The target is a BppU N-terminal domain-containing protein from Dyadobacter.

Target sequence: MPTSTTGPATGLDINVYRGDTMERFIQIKRNGVEEQLSDHQFRMQVRSASVVIIELTTDPNGGITFEQTPGGVLALVIDAAKMSTLNPGTYQFDMQQTYAVTGKVKTRFRGTCTITDDVTKPLS

Starting minibinder: NLDEDGDSVTIVLFHYIEKDGKRYPIPEYIGLSKKELRRFLRRKLPGASEKELEKAFKKSWRINQ

The predicted pose of the binder on its target:
């Protein structure tokens, strides 16, 4: 499942309990060097068939922020309240990187997001 | 993972755990090309023979599927 071509990385699987905050980090490097994230916009959609269930973006409050240490790291966050509204199941996602200067768009990875029902209900 | 211009783009998905007040990254997915994985392993195992590097590569590649 590792990619060795110009296509996106595939086979990622994010597992999260319903009602937990989903917090994951993605480090991107170009030729071994941490990507200069400020040159880019990022957008991630989680879908059930043709319906977008969750969209994360680097827009303000869009759910994707840049970590300063270490560099080249995206923080992806879906708060617990939003997670609690989702049905258990397996969903598809991908993420696109848009270059600010050229407008070029690259799909960087795609995979599945599996939401598992929890035994203990969330407080928030 | 290669861009059209031949640049190597690598992606690591991870989460943190906390121990003794410090955060430790725990990789869940490492999206390295075969060339990049070999280079990464050579840097991490500087005294390893080519045979040892190939064994490490095959193990890591299988896990990174």
């Amino acid at each position: 499942m590792p990619t060795s071509t110009t296509g996106p990385a595939t086979g990622l699987d994010i597992n999260v309990y319903r009602g937990d905050t989903m917090e994951r980090f993605i480090q991107i490097k170009r030729n071994g060097v941490e990507e200069q994230l400020s040159d880019h916009q990022f957008r991630m959609q989680v879908r059930s068939a043709s319906v977008v269930i969750i969209e994360l973006t680097t827009d303000p409050n869009g759910g994707i922020t840049f970590e300063q240490t270490p560099g080249g790291v995206l923080a992806l966050v879906i708060d617990a309240a939003k997670m609690s509204t989702l049905n258990p199941g397996t969903y598809q996602f991908d993420m696109q990187q848009t270059y600010a200067v050229t407008g070029k768009v690259k799909t960087r990875f795609r995979g599945t997001c599996t939401i598992t029902d929890d035994v203990t209900k969330p407080l928030s | 993972n290669l861009d059209e211009d031949g640049d190597s783009v690598t992606i690591v998905l991870f989460h943190y755990i906390e121990k003794d007040g410090k955060r430790y990254p725990i990789p869940e997915y490492i999206g390295l090309s075969k060339k990049e994985l070999r280079r990464f392993l050579r840097r991490k195992l500087p005294g390893a023979s080519e045979k040892e590097l190939e064994k490490a590569f095959k193990k890591s590649w299988r896990i990174n599927q």

Every structure and outcome here is a computed prediction, not a measurement.

Q: The binder's Glu4 forms a salt bridge with target Lys106, its Asp7 engages target Arg30 and Asn31, and its Tyr16 rests on target Phe25. What does p.Glu4Ile/p.Asp7Thr/p.Tyr16Pro do?

A: The variant ranks far lower than the start, which remains the current lead. No reliable binding arrangement emerges. Losing the loop's charge pairs could contribute, as could putting proline, which lacks a backbone NH, into a strand.

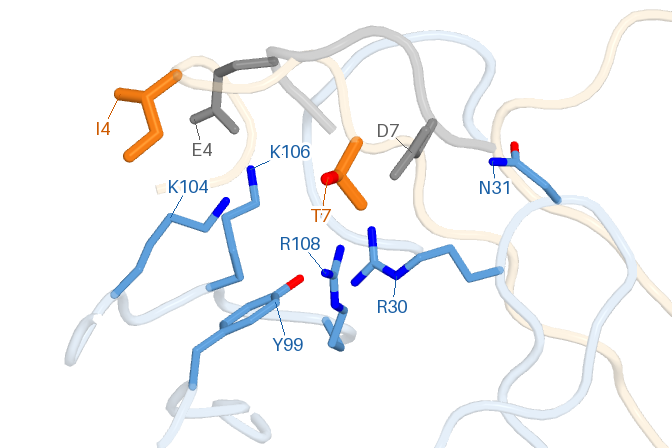
Substitutions p.Glu4Ile/p.Asp7Thr are overlaid on the earlier pose, with old side chains gray, new ones orange, and target residues, including Arg30, Asn31 and Lys106, blue. Here and below, any dashes link polar atoms that lie close in one sampled model; a bond that most other predictions lack is treated as absent in the text.

Q: In the binder's first strand, Phe14 touches target Phe25 and Val73, and Tyr16 shares Phe25. Its helical Trp61 meets target Pro2. How does p.Phe14Gln/p.Tyr16His/p.Trp61Lys fare?

A: It scores far below the current lead and cannot be placed with confidence. The more polar replacements probably cover these nonpolar surfaces poorly.

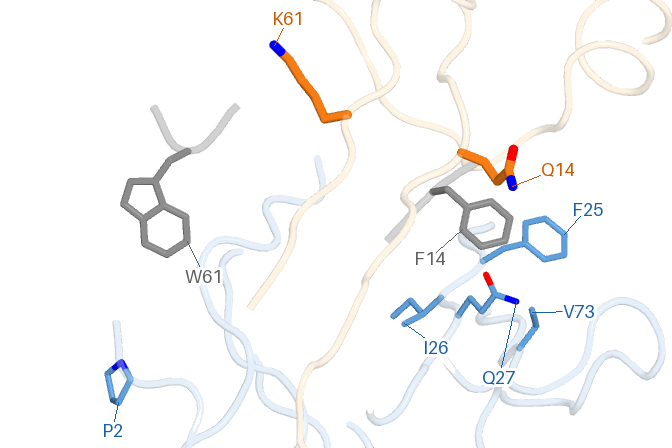
Substitutions p.Phe14Gln/p.Trp61Lys appear with target Pro2, Phe25 and Val73.

Q: What about p.Asp7Leu/p.Phe14Leu/p.Asn64Asp, where the old residues contact target Arg30 and Asn31, Phe25 and Val73, and Pro2, respectively?

A: The predicted effect is strongly negative, and the pose is uncertain. Leucine supplies neither aspartate's charge nor phenylalanine's flat ring, and either loss might matter.

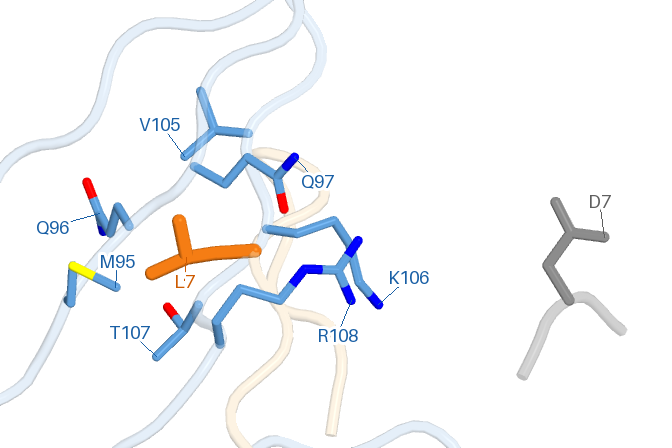
Substitution p.Asp7Leu is overlaid on the earlier pose, with target Gln97, Lys106 and Arg108.

Q: Binder Ile30 lies in a loop without lasting target contact. What follows from p.Ile30Pro?

A: The modelled interaction gets much stronger, and this becomes the current lead. Pro30 also stays off the target, but binder Asp5, Ile11 and Arg62 gain contacts with target Lys104, Ile28 and Tyr17, respectively. Others disappear, including binder Trp61 against target Pro2. Proline restricts the backbone, so it may act indirectly by shaping the loop.

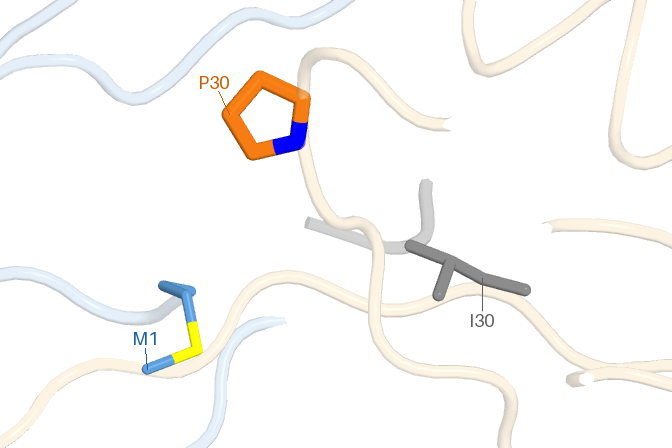
Substitution p.Ile30Pro appears in the new pose with target Met1.

Q: Binder Asn1 touches target Ser4 and Thr5, while binder Leu13 nestles against target Ile14, Arg24 and Ile26. How does p.Asn1His/p.Leu13His/p.Pro30Leu, which also replaces the new proline, compare?

A: It is heavily disfavored by the calculation. The binder shifts, none of the new residues holds a contact, and salt bridges to target Lys104 and Arg108 vanish. Lost hydrophobic packing and a looser loop are both plausible causes.

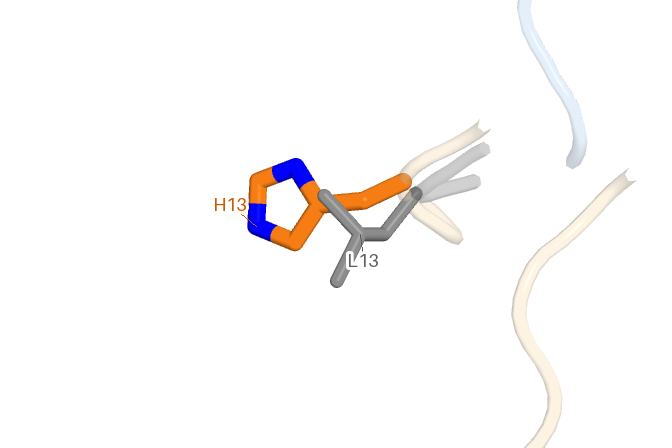
Substitution p.Leu13His appears in the new pose, with no target residue close enough to draw.

Q: The binder's helical Arg62 lies against target Tyr17 and pairs with target Asp20 and Asp118, while its Gln65 grazes target Asn15. What does p.Arg62Val/p.Gln65Val do?

A: It ranks lower. Val62 keeps the Tyr17 contact and Val65 still brushes Asn15, but valine cannot form salt bridges, which may explain the drop.

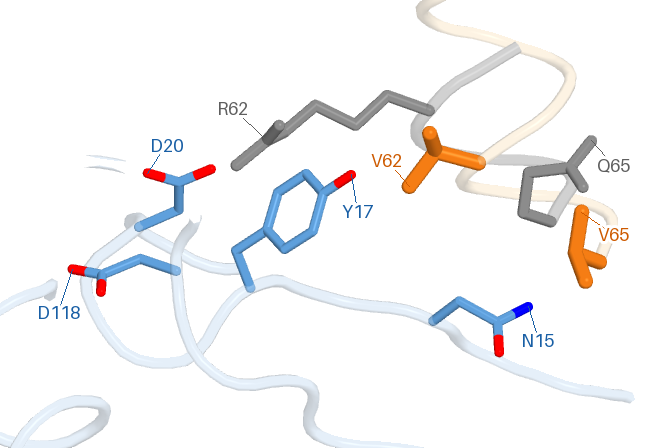
Substitutions p.Arg62Val/p.Gln65Val appear with target Asn15, Tyr17, Asp20 and Asp118.

Q: Binder Val12 and Phe14 make backbone hydrogen bonds with target Gln27 and Phe25. What happens with p.Val12Leu/p.Phe14Ser/p.Arg62Tyr, which also replaces the partner of target Asp20 and Asp118?

A: The modelled interaction gets much weaker, leaving no dependable pose. Backbone bonding remains chemically possible, so altered side-chain packing or charge is the likelier cause.

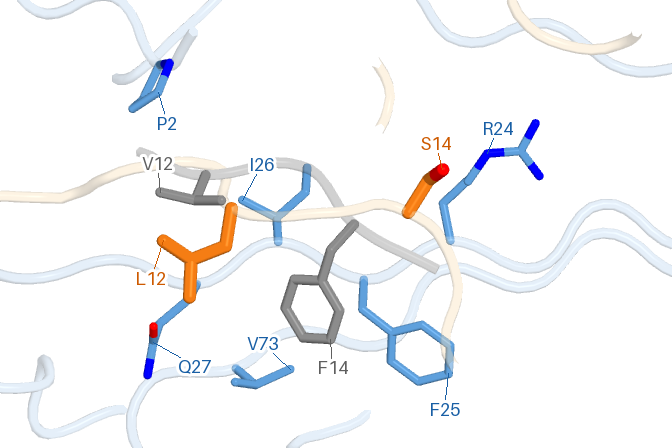
Substitutions p.Val12Leu/p.Phe14Ser are overlaid on the earlier pose, with target Phe25, Gln27 and Val73.

Q: Binder Leu2, in the opening loop, skims target Thr5, Thr6 and Gly7. Where does p.Leu2Ile rank?

A: About level, so the current lead stays. Ile2 skims Thr6 and Gly7, and such light contact apparently makes branching unimportant.

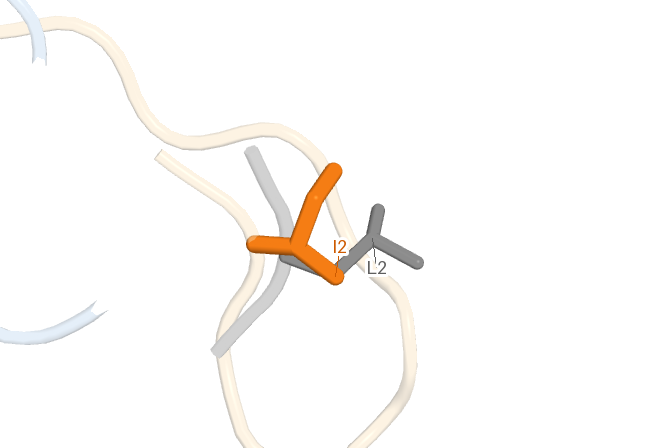
Substitution p.Leu2Ile appears with no target residue near enough to draw.

Q: The binder's terminal Gln65 only brushes target Asn15. What comes of p.Gln65Thr?

A: The predicted effect is roughly neutral, and the substitution is not kept. Thr65 grazes target Asn15 and Tyr17, probably too lightly to matter.

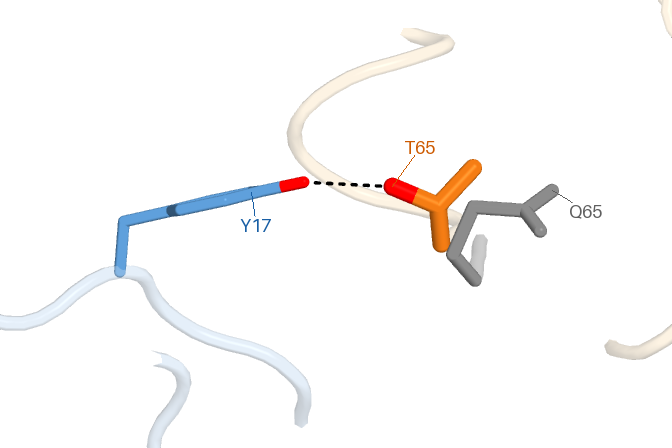
Substitution p.Gln65Thr appears with target Tyr17.

Q: Binder Glu4 and Glu28, both in loops, form salt bridges with target Lys104 and Arg24, and binder Asn64 skims target Asn15. How does p.Glu4Lys/p.Glu28Ile/p.Asn64Ser fare?

A: It scores above the current lead and replaces it. Lys4 makes no lasting contact, while Ile28 and Ser64 merely graze target Arg24 and Asn15. Binder Leu2, however, now settles against target Gln97, Tyr99 and Lys104. That packing may outweigh the lost salt bridges, though no single substitution can be credited.

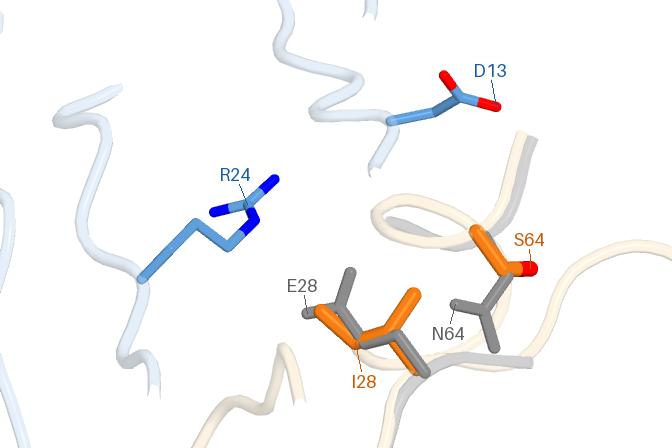
Substitutions p.Glu28Ile/p.Asn64Ser appear with target Asp13 and Arg24.

Q: Binder Asp7 pairs with target Arg30, binder Val9 touches target Arg30 and Arg108, and binder Leu13 meets target Arg24 and Ile26. What does p.Asp7Gln/p.Val9Leu/p.Leu13Ala do?

A: It ranks far lower and docks differently. Gln7 hydrogen-bonds to target Arg108, Leu9 meets target Ile26, Ile28 and Phe109, and Ala13 holds no contact. Together, the changes in charge and size seem to unseat the strand.

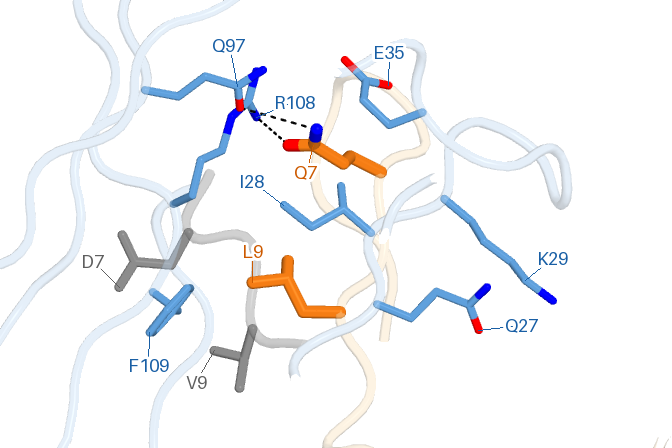
Substitutions p.Asp7Gln/p.Val9Leu appear in the new pose with target Ile28, Arg108 and Phe109.

Q: Binder Asn1 now grazes target His40 and Tyr99, while binder Asp7 bonds with target Arg30 and Asn31. What about p.Asn1His/p.Asp7Val?

A: The calculation strongly disfavors it, and the pose changes. His1 has no steady partner, and Val7 lies against target Arg30 and Arg108 without balancing their charge. Every Asp7 replacement so far has fared badly, suggesting that an acid suits this spot, although none was tested alone.

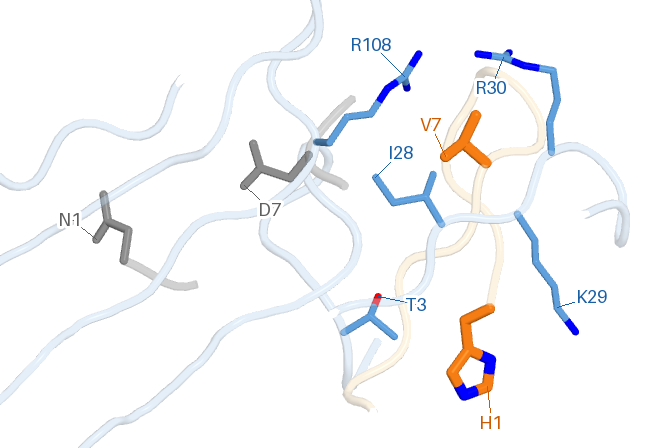
Substitutions p.Asn1His/p.Asp7Val appear in the new pose with target Arg30 and Arg108.

Q: Midway along the binder's first strand, Ile11 contacts target Ala9, Arg108 and Phe109. How does p.Ile11Leu compare?

A: The predicted effect is large and negative. The binder sits differently, with Leu11 against target Leu12 and Ile26. These side chains are isomers, so shape probably decides: isoleucine branches next to the backbone, which favors strands and may fit this surface better.

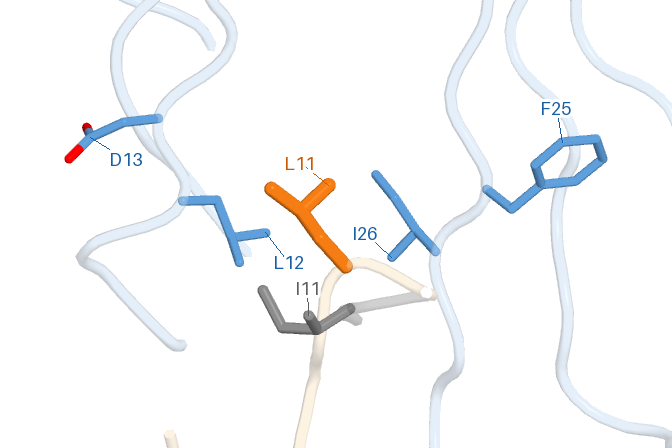
Substitution p.Ile11Leu appears in the new pose with target Leu12 and Ile26.

Q: Binder Leu13 rests on target Arg24 and Ile26, and binder Arg62 engages target Tyr17, Asp20 and Asp118. What follows from p.Leu13Gln/p.Arg62Lys?

A: The variant scores far below the current lead, with no trustworthy placement. Glutamine may be too polar for its patch, and lysine, though still positive, may span both aspartates less well than arginine.

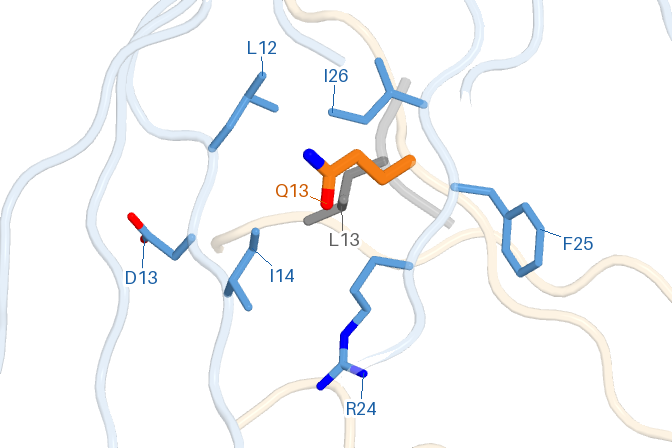
Substitution p.Leu13Gln is overlaid on the earlier pose, with target Ile14, Arg24 and Ile26.

Q: Binder Phe14 shares backbone hydrogen bonding with target Phe25 and lies against target Phe25, Ile26, Gln27 and Val73. What does p.Phe14Gly do?

A: The modelled interaction becomes far weaker, and no convincing pose remains. This isolates the importance of Phe14, although glycine could hurt both by removing the ring and by loosening the strand.

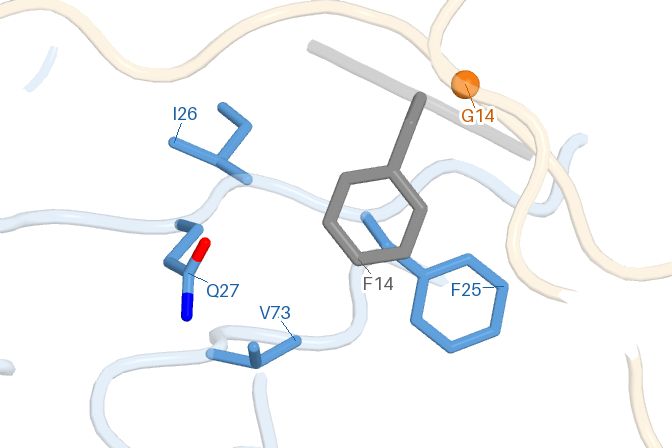
Substitution p.Phe14Gly is overlaid on the earlier pose, with target Phe25, Ile26, Gln27 and Val73.

Q: Binder Val9 bonds to the backbone of target Ser4 and touches target Arg30 and Arg108, while binder Ile28 grazes target Arg24. Where does p.Val9Trp/p.Ile28Arg rank?

A: It ranks lower. Trp9 also reaches target Ile28, Glu35 and Gln97, and binder Arg28 forms a salt bridge with target Asp13. Yet the Ser4 bond and binder Leu2's packing disappear, so the new contacts may displace more useful ones.

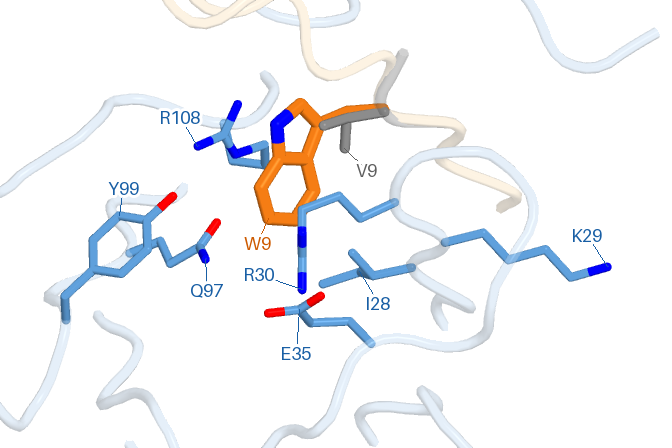
Substitution p.Val9Trp appears with target Ile28, Arg30, Glu35, Gln97 and Arg108.

Q: The binder's strand residue Thr10 pairs backbones with target Lys29, and its helical Ser64 brushes target Asn15. How does p.Thr10Gln/p.Ser64Arg fare?

A: It is favored by the calculation and becomes the current lead. Gln10 keeps the backbone pairing and adds contact with target Ser4, while Arg64 still only brushes Asn15. Glutamine's longer reach may help, but the two substitutions cannot be separated.

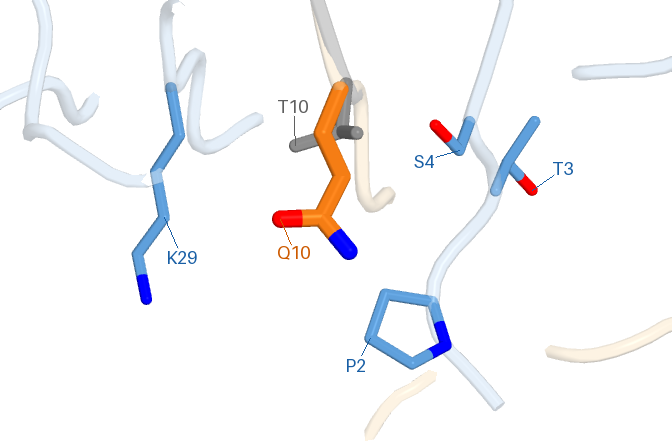
Substitution p.Thr10Gln appears with target Ser4 and Lys29.

The best design overall carries p.Glu4Lys/p.Thr10Gln/p.Glu28Ile/p.Ile30Pro/p.Asn64Arg and ranks far higher than the start, with a confidently predicted interface.

Final sequence: NLDKDGDSVQIVLFHYIEKDGKRYPIPIYPGLSKKELRRFLRRKLPGASEKELEKAFKKSWRIRQ

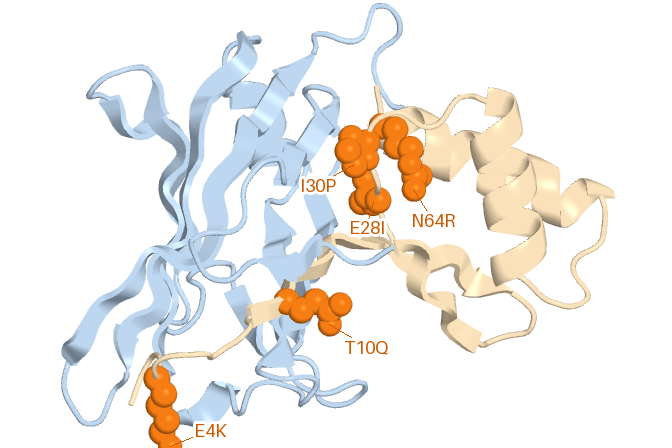
The final complex shows the target pale blue, the binder pale orange, and side chains that differ from the start as orange spheres.

The predictions favor a binder strand whose positions 10, 12 and 14 pair backbones with target Lys29, Gln27 and Phe25. Along it, they prefer isoleucine at 11 against target Arg108 and Phe109, and phenylalanine at 14 against target Phe25 and Val73. Away from the contacts, they favor proline at binder position 30.

Less directly, combined substitutions support compact valine at binder position 9, hydrophobic leucine at 13, an acid at 7 facing target Arg30, and arginine at 62 facing target Asp20 and Asp118. The best model also sets binder Leu2 against target Tyr99, binder Tyr16 against target Phe25, and binder Asp3 among target Arg30, Lys106 and Arg108.

The calculations disfavor variants that shrink the strand's hydrophobic side chains or make them polar, enlarge position 9, or remove the charge at 7 or 62. At position 11, even swapping isoleucine for leucine carries a large predicted cost.